The binder, a 113-residue nanobody, covered a largely hydrophobic surface on a bacterial glyoxalase family protein. Strands bearing methionine, valine, leucine and tyrosine made up much of the site, along with a loop tryptophan, a partly acidic loop and a short helical stretch. All structures and outcomes described here were predicted by a model, and none was measured in an experiment.

Target sequence: MLKKLWCNMMVADVNKAIEFYADVLGFQHVMSVPMGAEEVLFQHDRNKVLVYALIKNGDIELMLQEQKSLRENIPAFADSADISSSAVLYFEVDDLETLAARLKTQCEVVRDLHDTFYGMKEFYVKDLNGYVLGFAQPAAR

Starting binder sequence: QVQLQESGGGLVQAGGSLRLSCAASGNIYGTDFMGWYRQAPGKEREFVAAIFPPGATFYADSVKGRFTISRDNAKNTVYLQMNSLKPEDTAVYYCASLLGGYWGQGTQVTVSS

Here is the predicted structure of the unmutated complex.
């Protein structure tokens, strides 16, 4: 039986990824580990080079791991390709139109606001590392 | 609530080894992010090692290559294998549940020269 899912995202710069997800999607820093691992940080310190972070928004948690650290951790990634994924992080959100208006000024838009045949309004962007983020809200009736 | 119980401390000569254990019990929220800290007399508590999902390990520079953190999820237990011990490793060692903010009572490690 599956108990919990964490998406562990390979990122080029953990500080910038924390800031992107905080600014763009309201994620909060939970903890991070600086290079050299002399401590675990429970407040974001932008002045340290970070190798790992856990961030959350409500019940949604993401792990962010610096690419060299993650490639060392997971041998399947050892022979480096660029940071990439063929998966979409798909979020159901409140007030998609407000979110989309804000994201258009901060991100590369992959697919602008549209209604789908299955009853959702959707909007897609790329994050700072090229991961595709999708956002959806039930369409008005 | 989480309860953490350390064991395995003791007196050892420099160059020796000890294995610390941390058994978790109770409601185990946040036991996926575990760490070891230590506090020598007159010093602040300092980070030693952590083990986070998906098995990522992190070590303070002072213990790298000598200490190994591991876990046995079936026993809900985290271990700290301490090799090549030095007198400066003398401290009370604490297990911590980092997301839950829970701490064990500590186990004394004393390394004699």
């Amino acid at each position: 039986m599956l108990k919990k899912l964490w998406c562990n995202m390979m990122v080029a710069d953990v500080n910038k990824a924390i800031e992107f997800y905080a600014d763009v999607l309201g994620f909060q820093h939970v903890m991070s580990v600086p290079m050299g691992a002399e401590e675990v940080l429970f407040q974001h310190d932008r002045n340290k080079v970070l190798v790992y972070a856990l961030i959350k928004n409500g019940d949604i948690e993401l792990m962010l791991q610096e690419q060299k650290s993650l490639r060392e951790n997971i041998p399947a990634f050892a022979d480096s390709a660029d940071i990439s994924s063929s998966a979409v992080l798909y979020f159901e959100v409140d007030d998609l139109e407000t979110l989309a208006a804000r994201l258009k000024t901060q991100c590369e838009v992959v697919r602008d606001l549209h209604d789908t045949f299955y009853g959702m309004k959707e909007f897609y962007v790329k994050d700072l590392n090229g991961y595709v983020l999708g956002f959806a809200q039930p369409a008005a009736r | 609530q989480v309860q953490l119980q350390e064991s395995g401390g003791g007196l050892v000569q420099a160059g020796g080894s000890l294995r610390l254990s941390c058994a978790a019990s109770g409601n185990i929220y946040g036991t996926d992010f575990m760490g070891w800290y230590r506090q020598a007399p007159g010093k602040e508590r300092e980070f030693v090692a952590a083990i986070f999902p998906p098995g990522a390990t992190f070590y303070a520079d002072s213990v790298k290559g000598r200490f190994t953190i591991s876990r046995d999820n079936a026993k809900n237990t985290v271990y700290l294998q301490m090799n090549s011990l030095k007198p400066e490793d003398t401290a009370v060692y604490y297990c911590a549940s980092l997301l839950g903010g829970y701490w064990g009572q500590g186990t004394q490690v004393t390394v004699s020269s």

Numbering runs sequentially along each chain and follows no antibody scheme. At the start, the binder's Phe33 in CDR1, Phe52 and Phe58 in CDR2, and Leu99 in CDR3 lay against the target's strands, while its framework Phe47 met the acidic loop. Each round was made on the best design so far, called the parent sequence.

## Round 1: position 52

Proline in place of Phe52, in CDR2, had the predicted consequence of greatly weakened binding. The phenylalanine had rested on target Met31, Val33 and Tyr52, and the variant could not be placed reliably. Proline removed the aromatic surface and may also have strained the backbone.

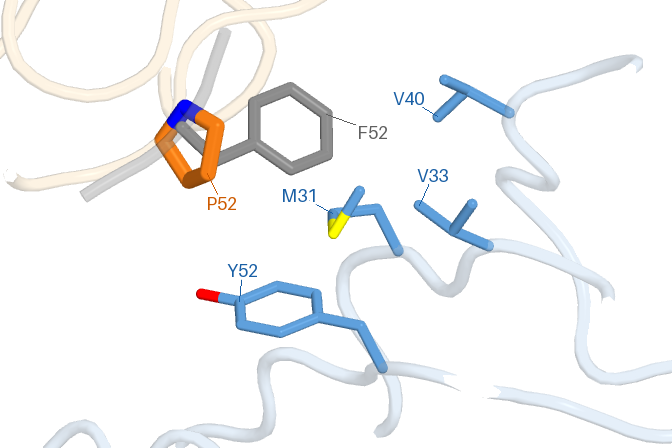
Proline in place of Phe52, with the old side chain gray, the new one orange, and target Met31, Val33, Val40 and Tyr52 blue. Here and below, any dashes link polar atoms that lie close in one sampled model; some don't hold up in repeat predictions, and the text doesn't count them.

## Round 2: positions 56 and 57

Swapped into CDR2 together, isoleucine in place of Ala56 and tyrosine in place of Thr57 boosted predicted binding. Alanine had grazed target Gln65 and Asn73, and the longer isoleucine also brushed Asn8, Tyr52 and Met63. Position 57, previously without a lasting contact, gained a backbone hydrogen bond to target Asn73. These gains apparently outweighed the contacts that binder Phe33 and Pro53 lost with target Tyr52, though this round could not divide the credit. Both replacements were carried forward.

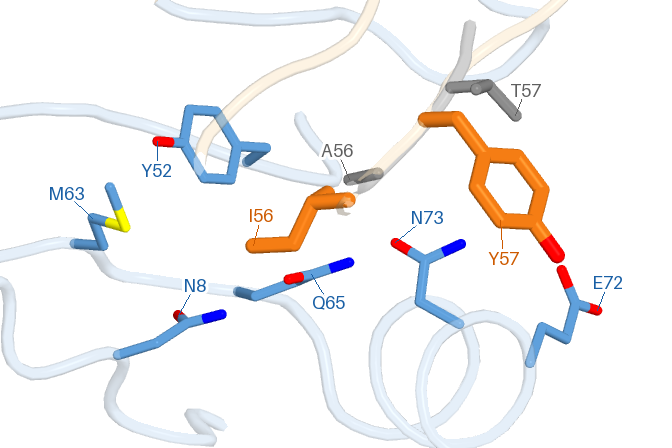
Isoleucine in place of Ala56 and tyrosine in place of Thr57, with target Asn8, Tyr52, Met63, Gln65 and Asn73.

## Round 3: position 58

The binder with tryptophan in place of Phe58 was predicted to grip the target less tightly. The larger CDR2 ring kept phenylalanine's contacts with target Val33, Val51 and Tyr52 and added Ala37, so the contacts did not explain the decline.

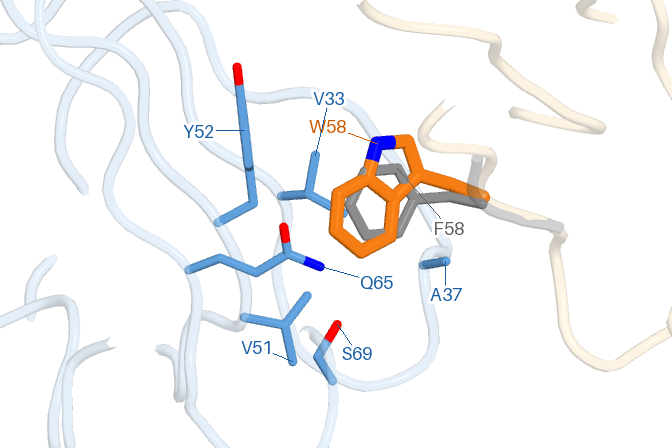
Tryptophan in place of Phe58, with target Val33, Ala37, Val51 and Tyr52.

## Round 4: position 33

With leucine in place of Phe33, the modelled binder held the target far more loosely. This CDR1 ring had spanned target Trp6, Met31, Leu54 and Met63, and no dependable complex emerged without it. Leucine, though hydrophobic, probably lacked the breadth and flatness to cover that patch.

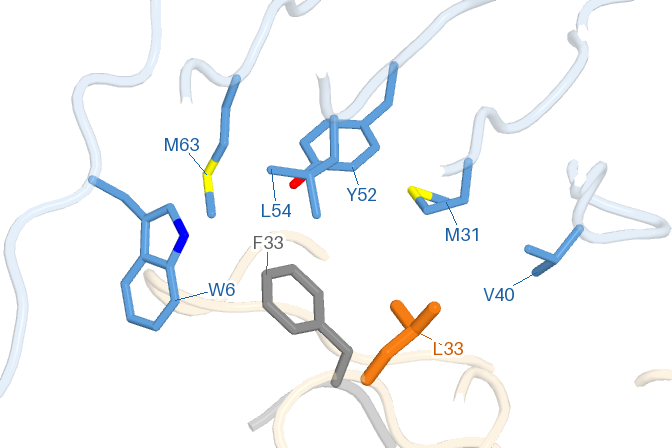
Leucine in place of Phe33, with target Trp6, Met31, Leu54 and Met63.

## Round 5: position 57

The computed consequence of aspartate in place of Tyr57 was much weaker binding. The backbone hydrogen bond to target Asn73 gave way to a glancing touch. Binder Phe33 also lost target Met63, and binder Asp61 lost its backbone hydrogen bond to target Glu38. A negative charge near target Glu72 may have shifted the fit.

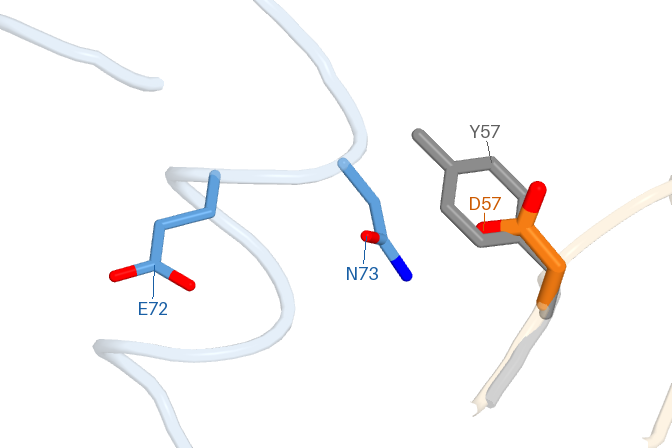
Aspartate in place of Tyr57, with target Glu72 and Asn73.

## Round 6: position 98

Introduced into the parent sequence, tryptophan in place of Leu98 severely impaired predicted binding. The CDR3 leucine had leaned on target Phe42, whereas the variant found no convincing position on the target. The indole was perhaps too bulky for that space.

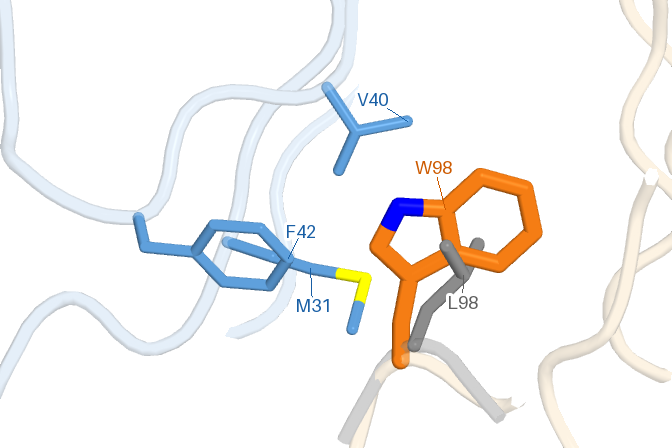
Tryptophan in place of Leu98, with target Met31, Val40 and Phe42.

## Round 7: position 33

The form with isoleucine in place of Phe33 gripped far less tightly in the model. Of the ring's four target partners, isoleucine kept only Met31. Binder Asp32 came away from target Trp6 and binder Leu99 from target Met31, and a new contact between binder Ile56 and target Met63 did not compensate. The ring seemed to help seat neighboring parts of the interface.

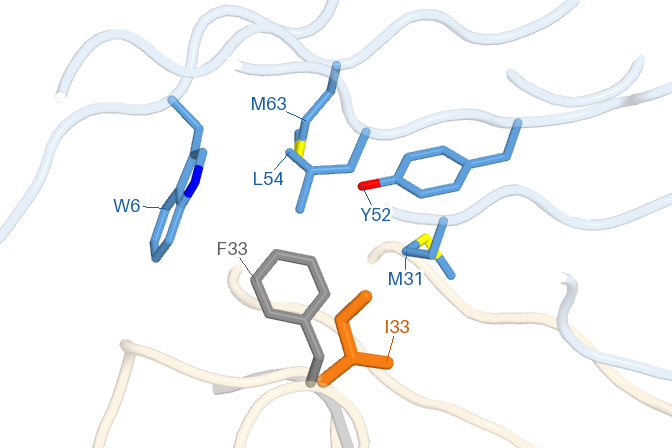
Isoleucine in place of Phe33, with target Trp6, Met31, Leu54 and Met63.

## Round 8: position 52

With aspartate in place of Phe52, the design was expected to bind much more loosely. No reliable bound arrangement was found. A short, charged side chain was presumably costly to bury against target Met31, Val33 and Tyr52, where the ring had been.

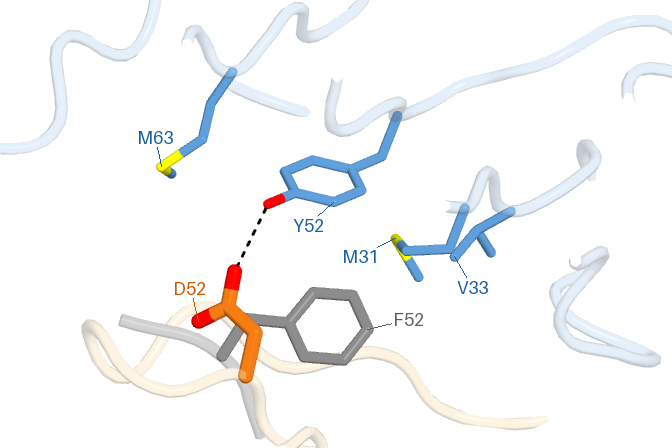
Aspartate in place of Phe52, with target Met31, Val33, Tyr52 and Met63.

## Round 9: positions 33 and 53

Isoleucine in place of Phe33 and valine in place of Pro53 resulted in greatly weakened predicted binding. Both original residues had touched target Trp6, and the variant's placement was uncertain. Isoleucine alone had been very damaging in round 7, so the effect of the CDR2 valine remained unknown.

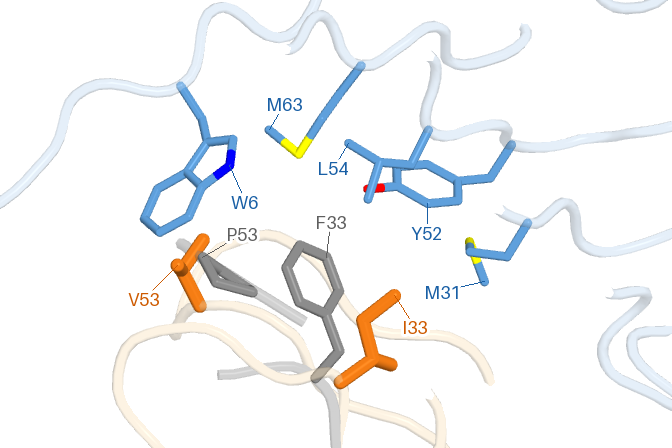
Isoleucine in place of Phe33 and valine in place of Pro53, with target Trp6, Met31, Leu54 and Met63.

## Round 10: positions 33 and 58

Swapped into the parent sequence, valine in place of Phe33 and tryptophan in place of Phe58 sharply impaired modelled binding. Two rings facing the target's strands changed at once, and no trustworthy complex resulted. Tryptophan had already hurt alone, and the small valine probably added to the damage by leaving the patch around target Trp6 and Met31 underfilled.

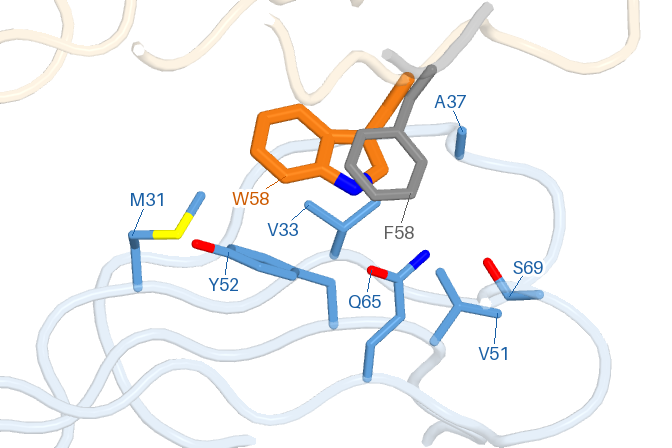
Tryptophan in place of Phe58, with target Val33, Ala37, Val51 and Tyr52.

## Round 11: positions 57 and 59

The binder with arginine in place of Tyr57 and serine in place of Tyr59 was predicted to grip about as tightly as the parent sequence, which was retained. Position 57 lost its hydrogen bond to target Asn73, and binder Phe33 lost target Met63. Serine, also in CDR2, skimmed target Gly36 and Ala37 as tyrosine had. Either the lost contacts were dispensable or the two replacements offset each other.

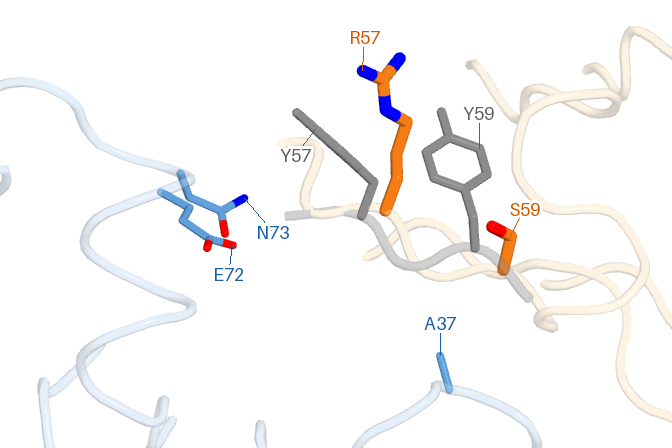
Arginine in place of Tyr57 and serine in place of Tyr59, with target Ala37, Glu72 and Asn73.

## Round 12: position 59

With isoleucine in place of Tyr59, the design bound more tightly in the model and became the parent sequence. Position 59 still only skimmed target Gly36 and Ala37, but binder Ile56 now settled against target Tyr52, Asn73 and Ile74. The benefit therefore looked indirect, perhaps arising from better seating of CDR2.

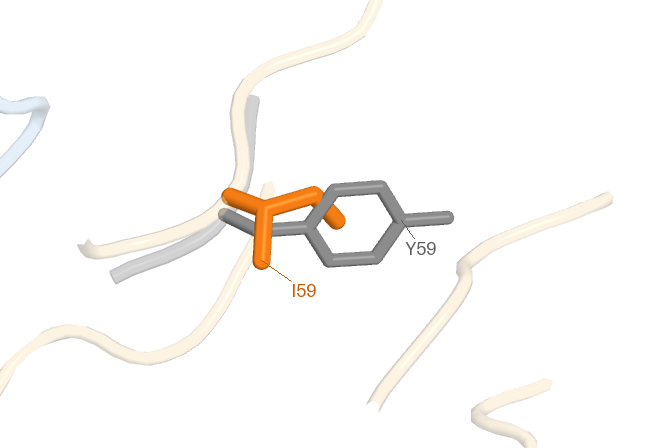
Isoleucine in place of Tyr59, with no target residue close enough to be drawn.

## Round 13: position 33

The predicted consequence of tyrosine in place of Phe33 was roughly preserved binding. Tyrosine stayed against target Met31 and Leu54, lost Met63 and formed a hydrogen bond to Trp6, while binder Leu99 gained target Val30. Set beside the aliphatic replacements, this suggested that the aromatic ring was what mattered. The parent sequence kept phenylalanine.

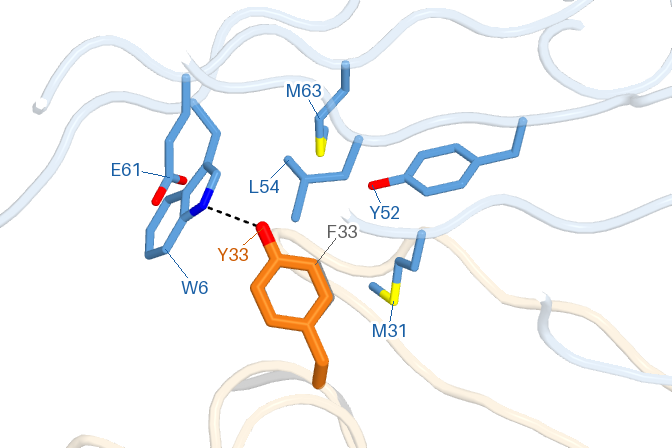
Tyrosine in place of Phe33, with target Trp6, Met31, Leu54 and Met63.

## Round 14: position 52

Placed in the parent sequence, serine in place of Phe52 impaired computed binding. Serine held none of the ring's contacts with target Met31, Val33 and Tyr52. Binder Asp32 and Phe33 both lost target Trp6, and Phe33 traded target Leu54 for Tyr52. Binder Leu98 and Leu99 gained target Val40 and Val30, respectively, suggesting that the interface shifted without making up for the missing ring.

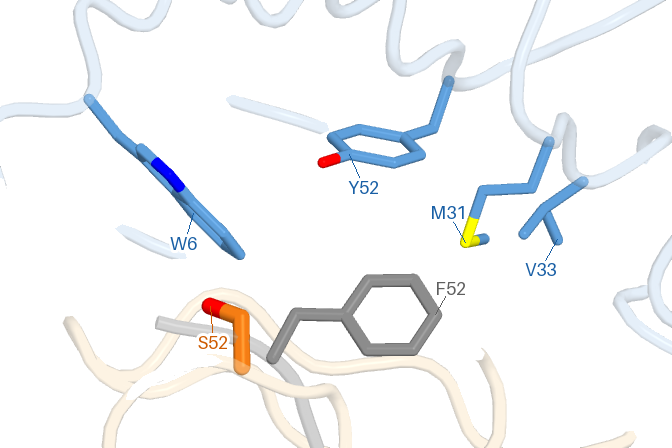
Serine in place of Phe52, with target Trp6, Met31, Val33 and Tyr52.

## Round 15: position 54

The form with glycine in place of Pro54 was predicted to grip more tightly and was carried forward. Proline had made no persistent contact, and glycine only grazed target Ile74, so direct contacts explained little. A freer backbone may have let CDR2 fit more comfortably.

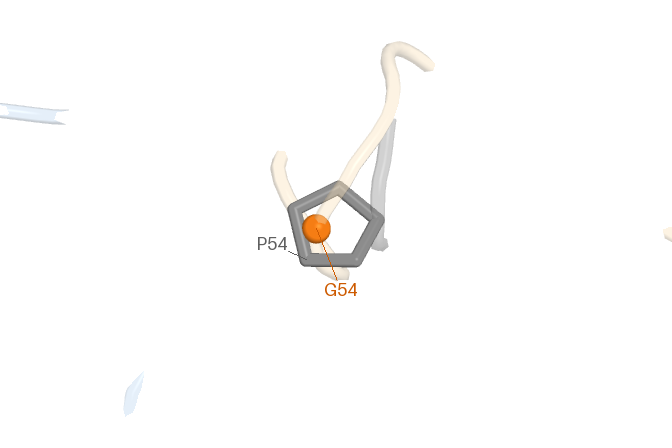
Glycine in place of Pro54, with no target residue near enough to be shown.

## Round 16: positions 57 and 58

With histidine in place of Tyr57 and tryptophan in place of Phe58, modelled binding was far looser. Tyrosine's packing and backbone hydrogen bond with target Asn73 dwindled to a faint touch, and binder Ile56 lost target Tyr52, Gln65 and Asn73. Tryptophan again added target Ala37. The pair appeared to unseat part of CDR2, though their shares could not be separated.

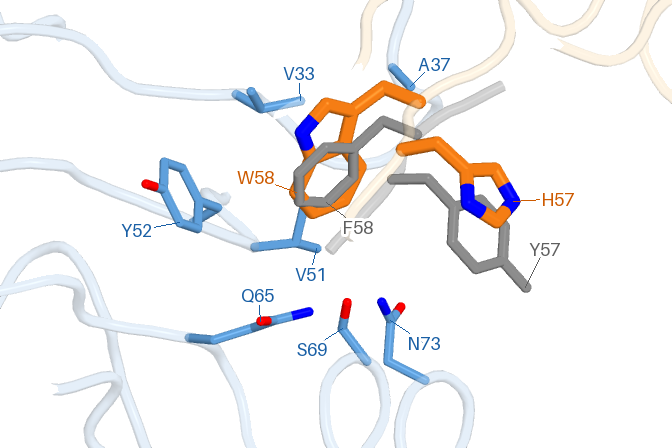
Histidine in place of Tyr57 and tryptophan in place of Phe58, with target Val33, Ala37, Val51, Tyr52 and Asn73.

## Round 17: position 56

Alanine in place of Ile56, a return to the starting residue, led to weaker predicted binding. Isoleucine had reached target Tyr52, Gln65, Asn73 and Ile74, while alanine reached only Tyr52. Binder Asp32 also lost target Trp6, and binder Leu98 lost target Phe42. This reversal showed that isoleucine contributed in its own right, probably by filling the space between the target's strands and helix.

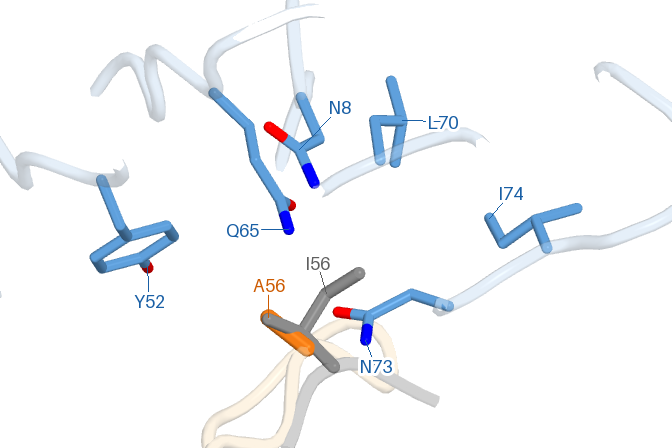
Alanine in place of Ile56, with target Tyr52, Gln65, Asn73 and Ile74.

## Round 18: positions 32 and 57

Swapped in together, asparagine in place of Asp32 and threonine in place of Tyr57 impaired predicted binding. In CDR1, asparagine kept the contact with target Trp6, and binder Ile28 gained target Lys4 and Trp6. Threonine, however, only brushed target Asn73, binder Ile56 lost target Tyr52 and Gln65, and binder Lys64 lost its salt bridge to target Glu72. Losses around CDR2 pointed toward threonine, but neither replacement was tested alone.

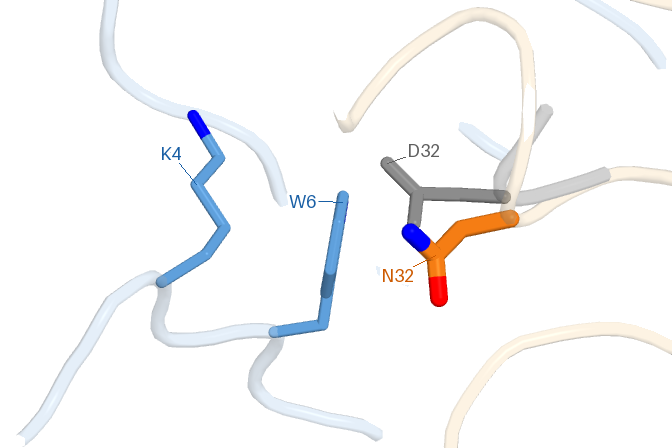
Asparagine in place of Asp32, with target Lys4 and Trp6.

## The resulting design

The best design was the parent sequence from round 15, carrying Gly54, Ile56, Tyr57 and Ile59, all in CDR2. It was predicted to bind far better than the starting design, and its interface was modelled with confidence.

Final binder sequence: QVQLQESGGGLVQAGGSLRLSCAASGNIYGTDFMGWYRQAPGKEREFVAAIFPGGIYFIADSVKGRFTISRDNAKNTVYLQMNSLKPEDTAVYYCASLLGGYWGQGTQVTVSS

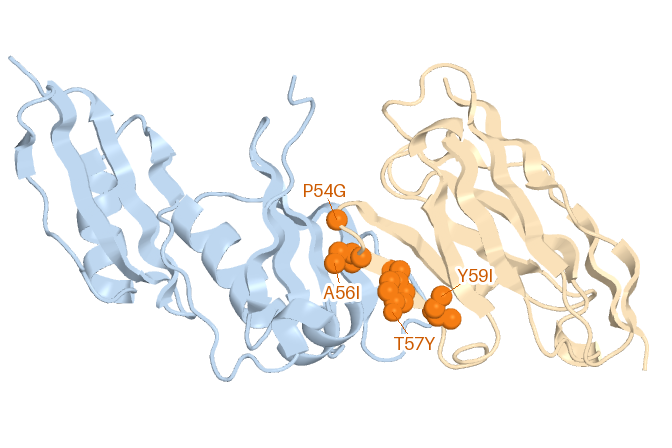
The whole final complex, with the target pale blue, the binder pale orange and the side chains that differ from the start as orange spheres.

The predictions favored three aromatic binder residues over the target's hydrophobic strands: phenylalanine or tyrosine at 33, and phenylalanine at 52 and 58. Toward the helix, they favored the hydrophobic reach of isoleucine at 56, accompanied by tyrosine at 57, although arginine was tolerated there alongside Ser59. Glycine at 54 and isoleucine at 59 helped despite little direct contact. Binder Leu98 and Leu99 covered target Phe42 and Met31, while framework Phe47, Asp61, Ser62 and Lys64 supplied further contacts but were never varied.

The replacements to avoid, by these predictions, were aliphatic residues at 33, proline or small polar residues at 52, alanine at 56, aspartate at 57, and tryptophan at 58 or 98. In the model, this target preferred hydrophobic side chains of matching size and shape to ones that were simply larger.